Designing a Minibinder for Aspartate Racemase, Position by Position

The target is aspartate racemase from Thermococcus litoralis, possibly a single domain of it. This enzyme interconverts the L and D forms of aspartate. The binder is a minibinder of 66 residues.

Target sequence: MEKVIGILGGMGPLATVDLFKRIVLKTPAKKDQDHPRIIIYNNPKIPDRTAYILGKGENPLPELIDSAKKLEKWGADFIIMPCNTAHYFADEIQKAIKIPLINMIEETASYVEALGVKRVGILATTGTIVSGIYQKALKKRGIEALIPSEKDQEKS

Starting design: RKIRILAFRSGDDPTAILVVDSDDFDIDDVDYDGDDVVEVDVDSEADFLLTILMLNGRFSKLLYNN

All structures and outcomes here are computed, not measured: each variant is judged from a predicted model of the complex.

In the starting model, the binder's second strand (residues 13 to 21) runs beside the target's strand segment R119 to L123, and the two backbones hydrogen-bond at K118, R119, G121 and L123 of the target. The binder's first helix (45 to 56) lies over target helices that offer D18, L19, R22, M104 and E107. Its short second helix (58 to 64) reaches target I23, F78 and I102. Opposite charges meet at several points: binder D13 with target R119, binder D43 and D47 with target R22, and binder R58 with target E107. Each variant below is compared with the template, meaning the best design so far.

1. What happens when a loop aromatic shrinks and the chain end gains a slightly longer amide, with F25V and N66Q together? Result: predicted binding is essentially unchanged, and the template stays as it is. Binder F25 rests on target L123, while V25 makes no lasting contact. N66 only grazes target K3, and Q66 loses even that. The lost contacts probably lie at the margin of the interface, where they count for little.

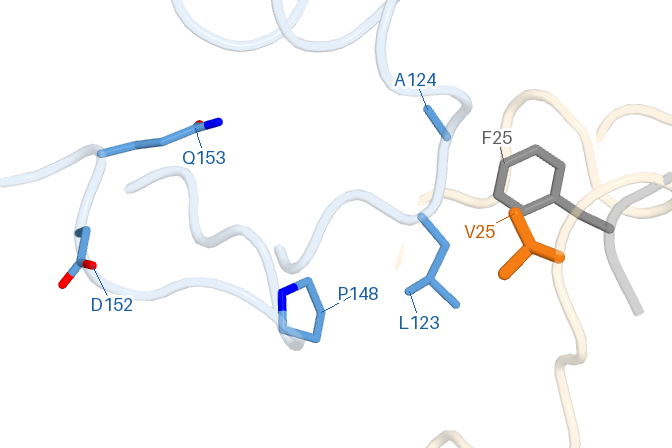
The mutation F25V beside target L123 and A124, with the old side chain in gray, the new one orange and the target's residues blue. These views use one predicted model apiece and draw its polar contacts as dashes; the text follows the consensus of the predictions, so the two can differ.

2. Can the proline at the start of the pairing strand become a branched aliphatic residue, P14V? Result: predicted binding again holds level, so the template keeps P14. Both side chains pack against target V117, and the backbone at position 14 hydrogen-bonds to the backbone of target K118 in either case. Unchanged contacts fit an unchanged outcome.

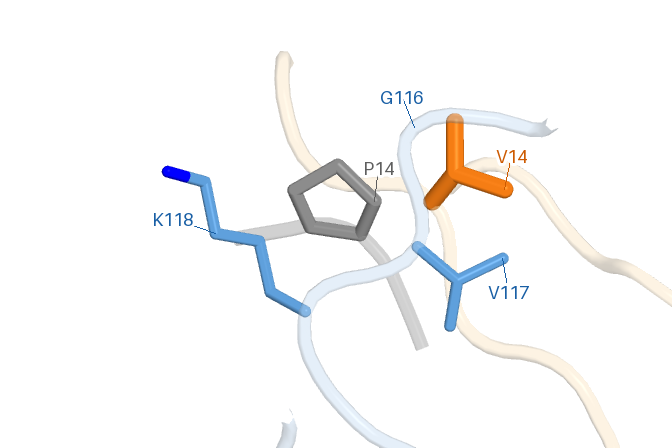
The mutation P14V beside target G116, V117 and K118.

3. What if two positions turn positive, I5R in the first strand and E45K at the start of the first helix? Result: no real change in predicted binding, and neither mutation is kept. The binder shifts in the model. I5 gives up target Y111, and R5 instead packs on Q153 and pairs through its backbone with K151. E45 hydrogen-bonds to target N84, which K45 does not. In exchange, binder R4 now meets target E150, an attraction of opposite charges that may offset part of the loss.

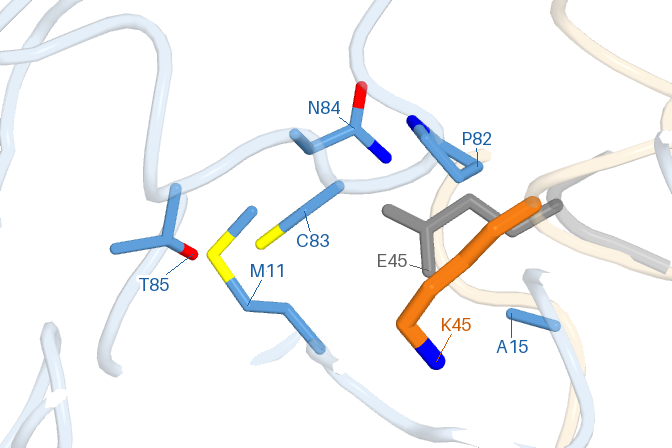
The mutation E45K beside target P82, C83 and N84.

4. How does the template respond to three mutations at once: S22W at the end of the pairing strand, D24T in the next loop and D43Q ahead of the first helix? Result: predicted binding is about the same, and the template stands. W22 finds no lasting partner, T24 gains contact with target T125, and Q43 gives up the salt bridge that D43 makes with target R22. Binder D47 also pairs with R22, which may be why losing one acid there is tolerated.

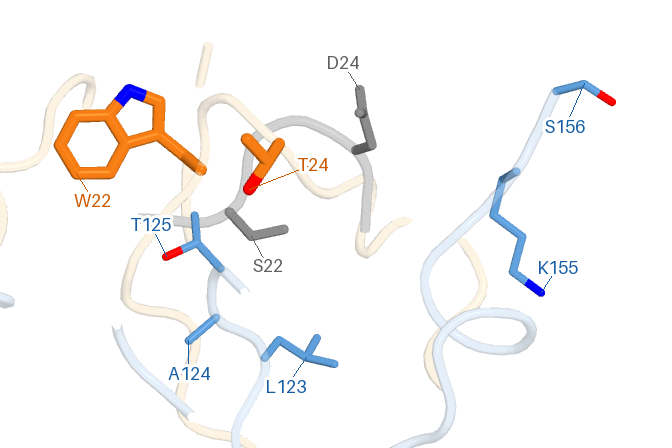
The mutations S22W and D24T beside target L123, A124 and T125.

5. Is there room for a longer, charged side chain in the first helix, with A46E tried alongside M54L? Result: weaker predicted binding; both mutations are dropped. In the template, A46 sits against target D18 and L19, and M54 lies on K26. The variant's model is too uncertain to read new contacts from. One plausible cause is that E46 places a negative charge near target D18, but M54L shares the result.

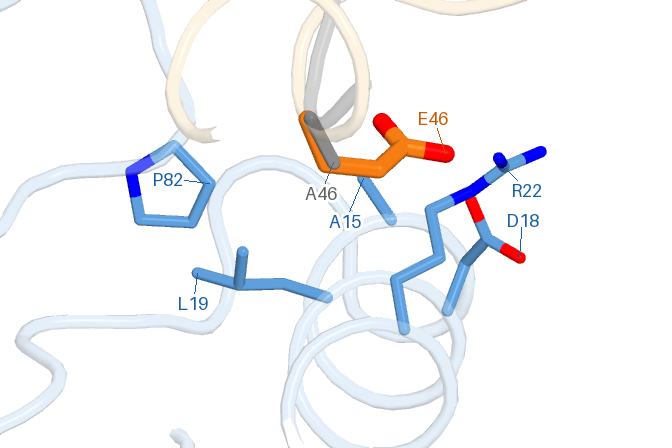
The mutation A46E beside target D18, L19 and R22.

6. What do three hydrophobic swaps do together: L18I in the pairing strand, V30F in a loop and F59W in the second helix? Result: predicted binding is stronger, and all three enter the template. I18 moves from target T108 and Y134 to V112 and V120, keeping its backbone bonds to G121 and L123. F30 reaches G121 and P148, where V30 touches nothing. W59 covers target I5, I23, F78 and I80, while F59 meets only I23. The larger aromatic surface on nonpolar neighbors probably helps, though the three effects cannot be separated.

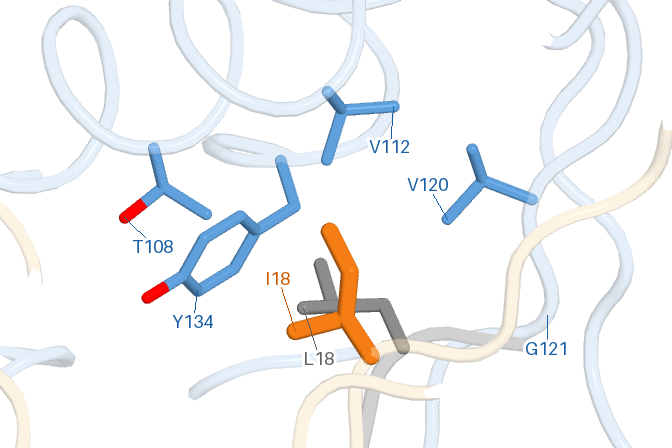
The mutation L18I beside target T108, V112, V120, G121 and Y134.

7. Can the amide near the end of the first helix be replaced by a large aromatic, N56Y, together with N66R at the chain end? Result: the prediction turns weaker, and the template is unchanged. N56 hydrogen-bonds to both the side chain and the backbone of target E107 and packs on Y111; N66 hydrogen-bonds to target K3. No reliable placement emerges for the variant. Tyrosine may be too bulky for the space the small amide fills, but N66R could also contribute.

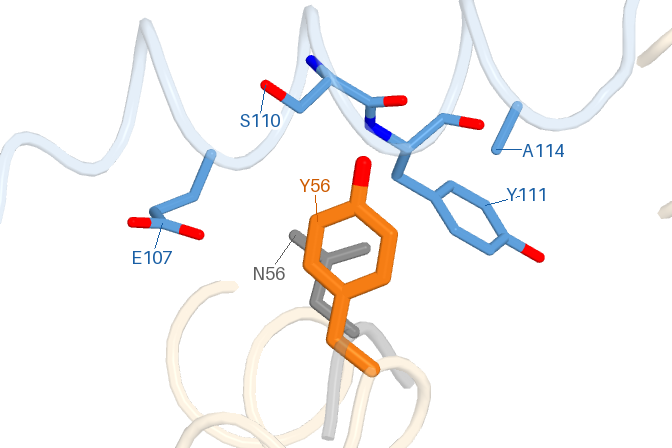
The mutation N56Y beside target E107, S110 and Y111.

8. Does P14V behave differently on the updated template, now joined by N65G near the chain end? Result: predicted binding comes out stronger, and both mutations are carried forward. V14 still packs on target V117 and keeps its backbone bond to K118, though the one to R119 is gone. Position 65 has no steady target contact before or after. Binder F30 adds L146 to its partners. These contacts don't clearly explain the gain, and P14V made no difference alone on the starting design.

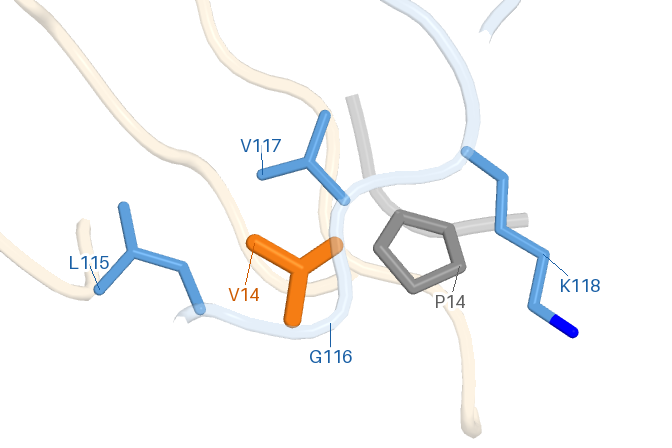
The mutation P14V on the updated template, beside target G116, V117 and K118.

9. What if an acid in the first helix becomes tryptophan, D47W, while I3L adjusts the first strand? Result: weaker, by prediction, so neither is adopted. D47 forms a salt bridge with target R22; W47 still packs on that arginine but cannot pair with its charge. L3 just grazes target N84, and binder L49 and L50 both lose L19. The missing salt bridge is a likely contributor, although I3L is not excluded.

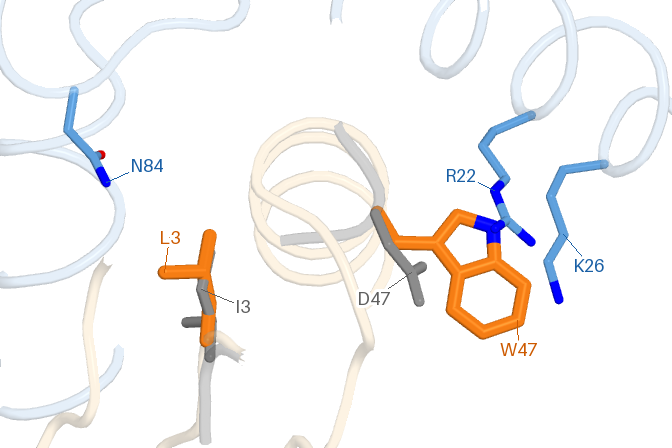
The mutations D47W and I3L beside target R22, K26 and N84.

10. And if position 3 takes an aromatic instead, with I3F as the only mutation? Result: stronger predicted binding, and F3 joins the template. This gain belongs to a single mutation. F3 itself only skims target N84, where I3 has no steady contact. The larger changes are elsewhere: binder I5 reaches V112, I18 regains T108, and E39 hydrogen-bonds to Y111, while A16 loses V117. The benefit may therefore be mostly indirect, through how neighboring residues settle.

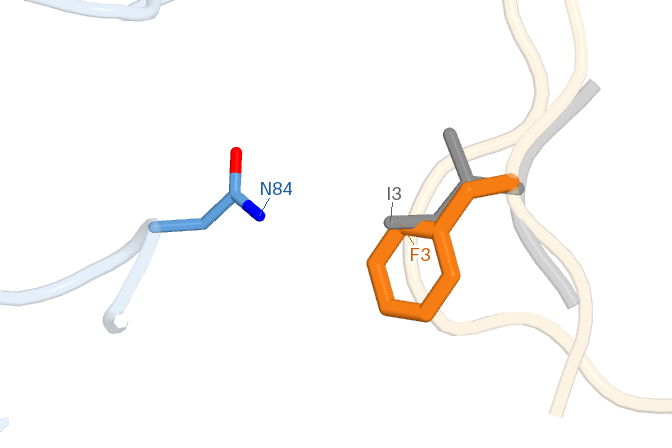
The mutation I3F beside target N84.

11. What follows if position 3 becomes small and polar, F3S, and I52L reshapes the middle of the first helix? Result: predicted binding is much weaker, and the template keeps F3 and I52. S3 touches nothing on the target. L52 leaves E107 for T108 and Y111, and binder E39 loses its hydrogen bond to Y111. Swapping a nonpolar aromatic for a small polar residue probably hurts, but the share due to I52L is unknown.

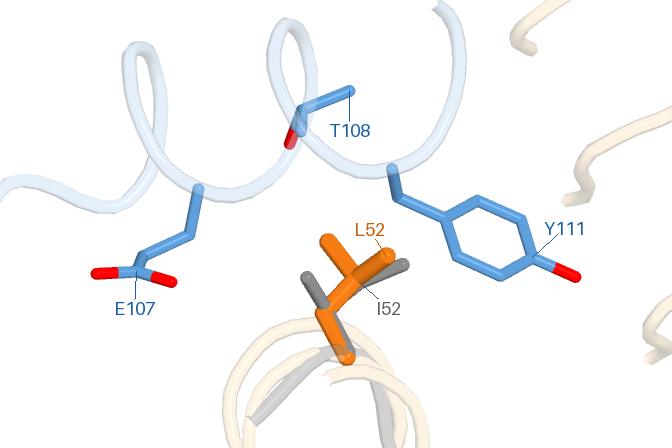
The mutation I52L beside target E107, T108 and Y111.

12. Would a shorter branched side chain suit the helix better, I52V, with D21Y in the pairing strand? Result: the variant is predicted to bind more weakly, and the template holds. Y21 packs on target T125 just as D21 does. V52 keeps E107 and even adds M104. The contacts offer no explanation for the decline.

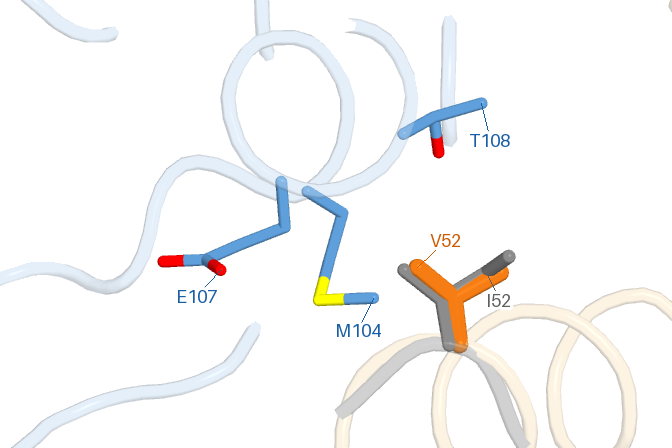
The mutation I52V beside target M104, E107 and T108.

13. What do two small adjustments in the strands achieve, A7V in the first and T15S in the second? Result: predicted binding is stronger, and both are carried forward. V7 brushes target L115 much as A7 does. T15 packs on target R119, whereas S15 hydrogen-bonds to it. Binder Y32 also gains a hydrogen bond to the backbone of G121, although I18 loses T108, V112 and Y134. The added polar contacts may outweigh those losses.

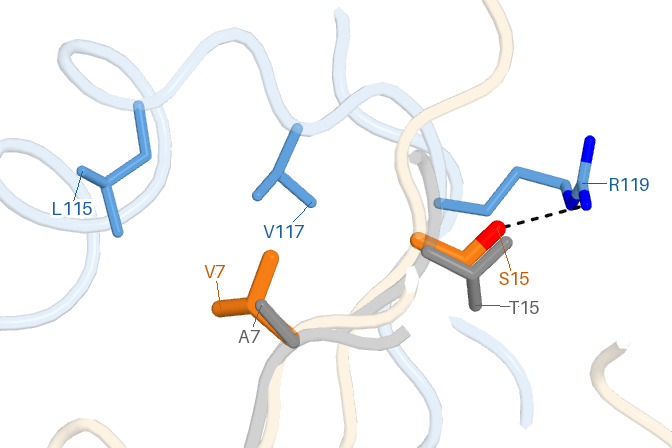
The mutations T15S and A7V beside target L115, V117 and R119.

14. Can the end of the pairing strand use a modest nonpolar residue, S22V, with D36P in a distant loop? Result: stronger again in the prediction, and both mutations enter the template. S22 barely meets target L123, while V22 packs on A124 and T125. Position 36 makes no steady target contact either way. Valine's nonpolar surface probably suits A124 better than serine does, though D36P may also matter.

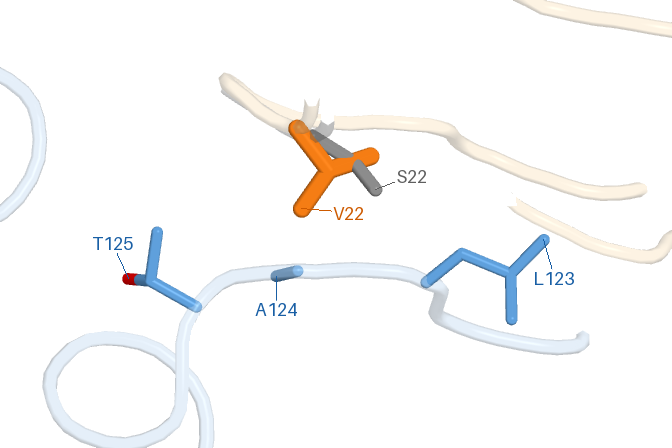
The mutation S22V beside target L123, A124 and T125.

15. What happens with two larger aromatics, F25W in the loop and L49Y in the first helix? Result: predicted binding stays level, and the template is not altered. W25 keeps target L123. Y49 trades I80 for P82 and H87, and hydrogen-bonds to the side chain and backbone of N84. Meanwhile binder V20 loses N84 and F48 loses M104. Gains and losses seem to balance.

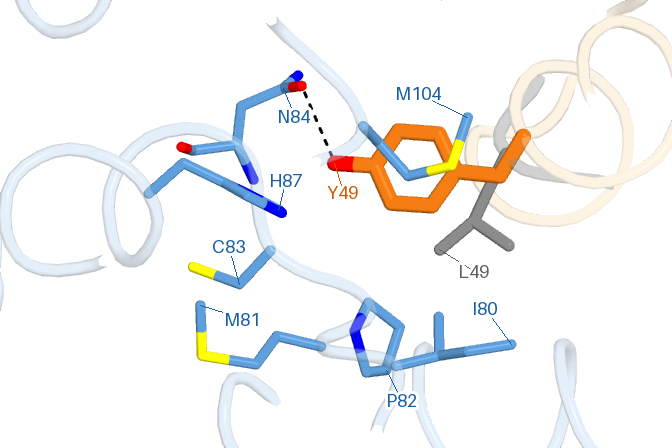
The mutation L49Y beside target I80, P82, N84, H87 and M104.

16. Can the loop aromatic become a positive charge, F30K, while N56Q lengthens the helix amide? Result: a weaker prediction, with neither mutation kept. F30 packs on target G121, L123, L146 and P148; K30 holds none of them. Q56 hydrogen-bonds to S110 rather than E107, still packing on Y111. Losing nonpolar contact at position 30 is a likely cost, but the two effects are not separated.

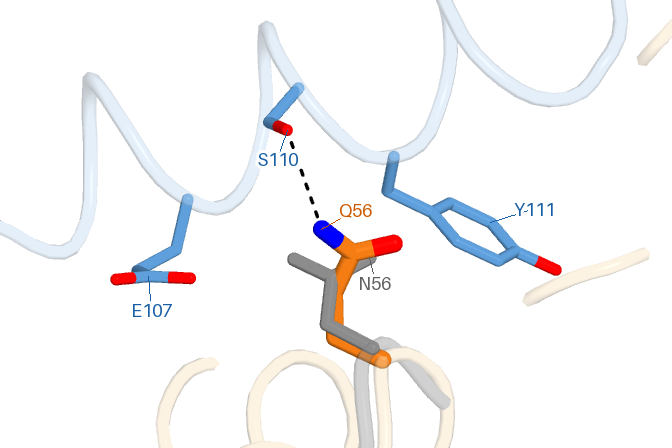
The mutation N56Q beside target E107, S110 and Y111.

17. What is the effect of F3I, V7E and E45A together, touching both the first strand and the first helix? Result: predicted binding is far weaker, and the template stands. I3 loses the slight touch on target N84, and A45 loses E45's hydrogen bonds to that same residue. E7 packs on L115, an awkward nonpolar partner for a charge. Binder I17 also lets go of L123. Any of the three may be responsible.

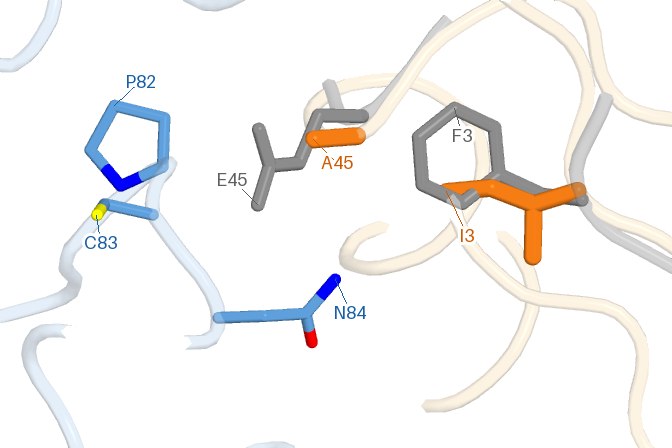
The mutations E45A and F3I beside target P82, C83 and N84.

The best design overall is the template reached with S22V and D36P. It carries L18I, V30F, F59W, P14V, N65G, I3F, A7V, T15S, S22V and D36P, and its predicted binding is far stronger than the starting design's.

Final design: RKFRILVFRSGDDVSAIIVVDVDDFDIDDFDYDGDPVVEVDVDSEADFLLTILMLNGRWSKLLYGN

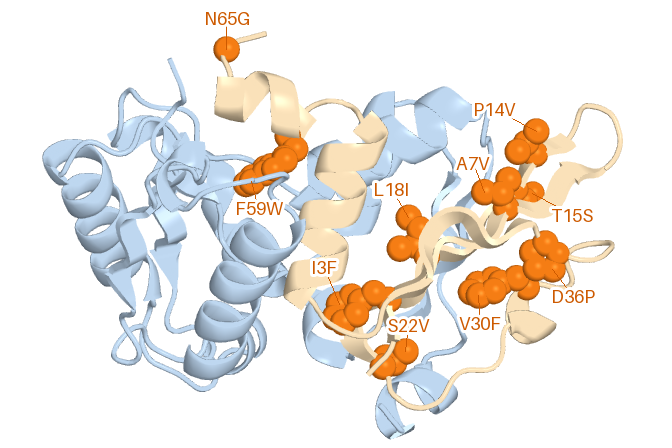
The whole final complex, with the target pale blue, the binder pale orange and the side chains that differ from the start shown as orange spheres.

What does this target want from a binder? The predictions favor a strand that pairs with the target's backbone from K118 to L123 and carries compact nonpolar side chains: V14, I18 and V22 all belong to the best design, though each arrived or gained alongside other mutations.

Aromatics appear to suit two nonpolar patches: W59 over target I5, I23, F78 and I80, and F30 over G121, L123, L146 and P148. Lysine at 30 is best avoided, though its one trial included N56Q. At position 3, phenylalanine has the clearest support, since I3F helps alone; serine, leucine and isoleucine there all appear in weaker combinations.

On the first helix, the models favor an acid at 47 to pair with target R22, a small residue at 46 near D18 and L19, and asparagine at 56 to hydrogen-bond with E107. Replacements at all three weaken the prediction, always with a partner mutation. Isoleucine at 52 also looks preferable to leucine or valine, with the same caution and no clear reason from contacts.

Other positions are more forgiving or less settled. Position 25 accepts valine or tryptophan without a predicted penalty. Glutamate at 45 bonds with N84, yet lysine costs nothing overall in a shifted pose, while alanine appears in a much weaker triple. The salt bridge between binder R58 and target E107 persists in the final model but is never tested.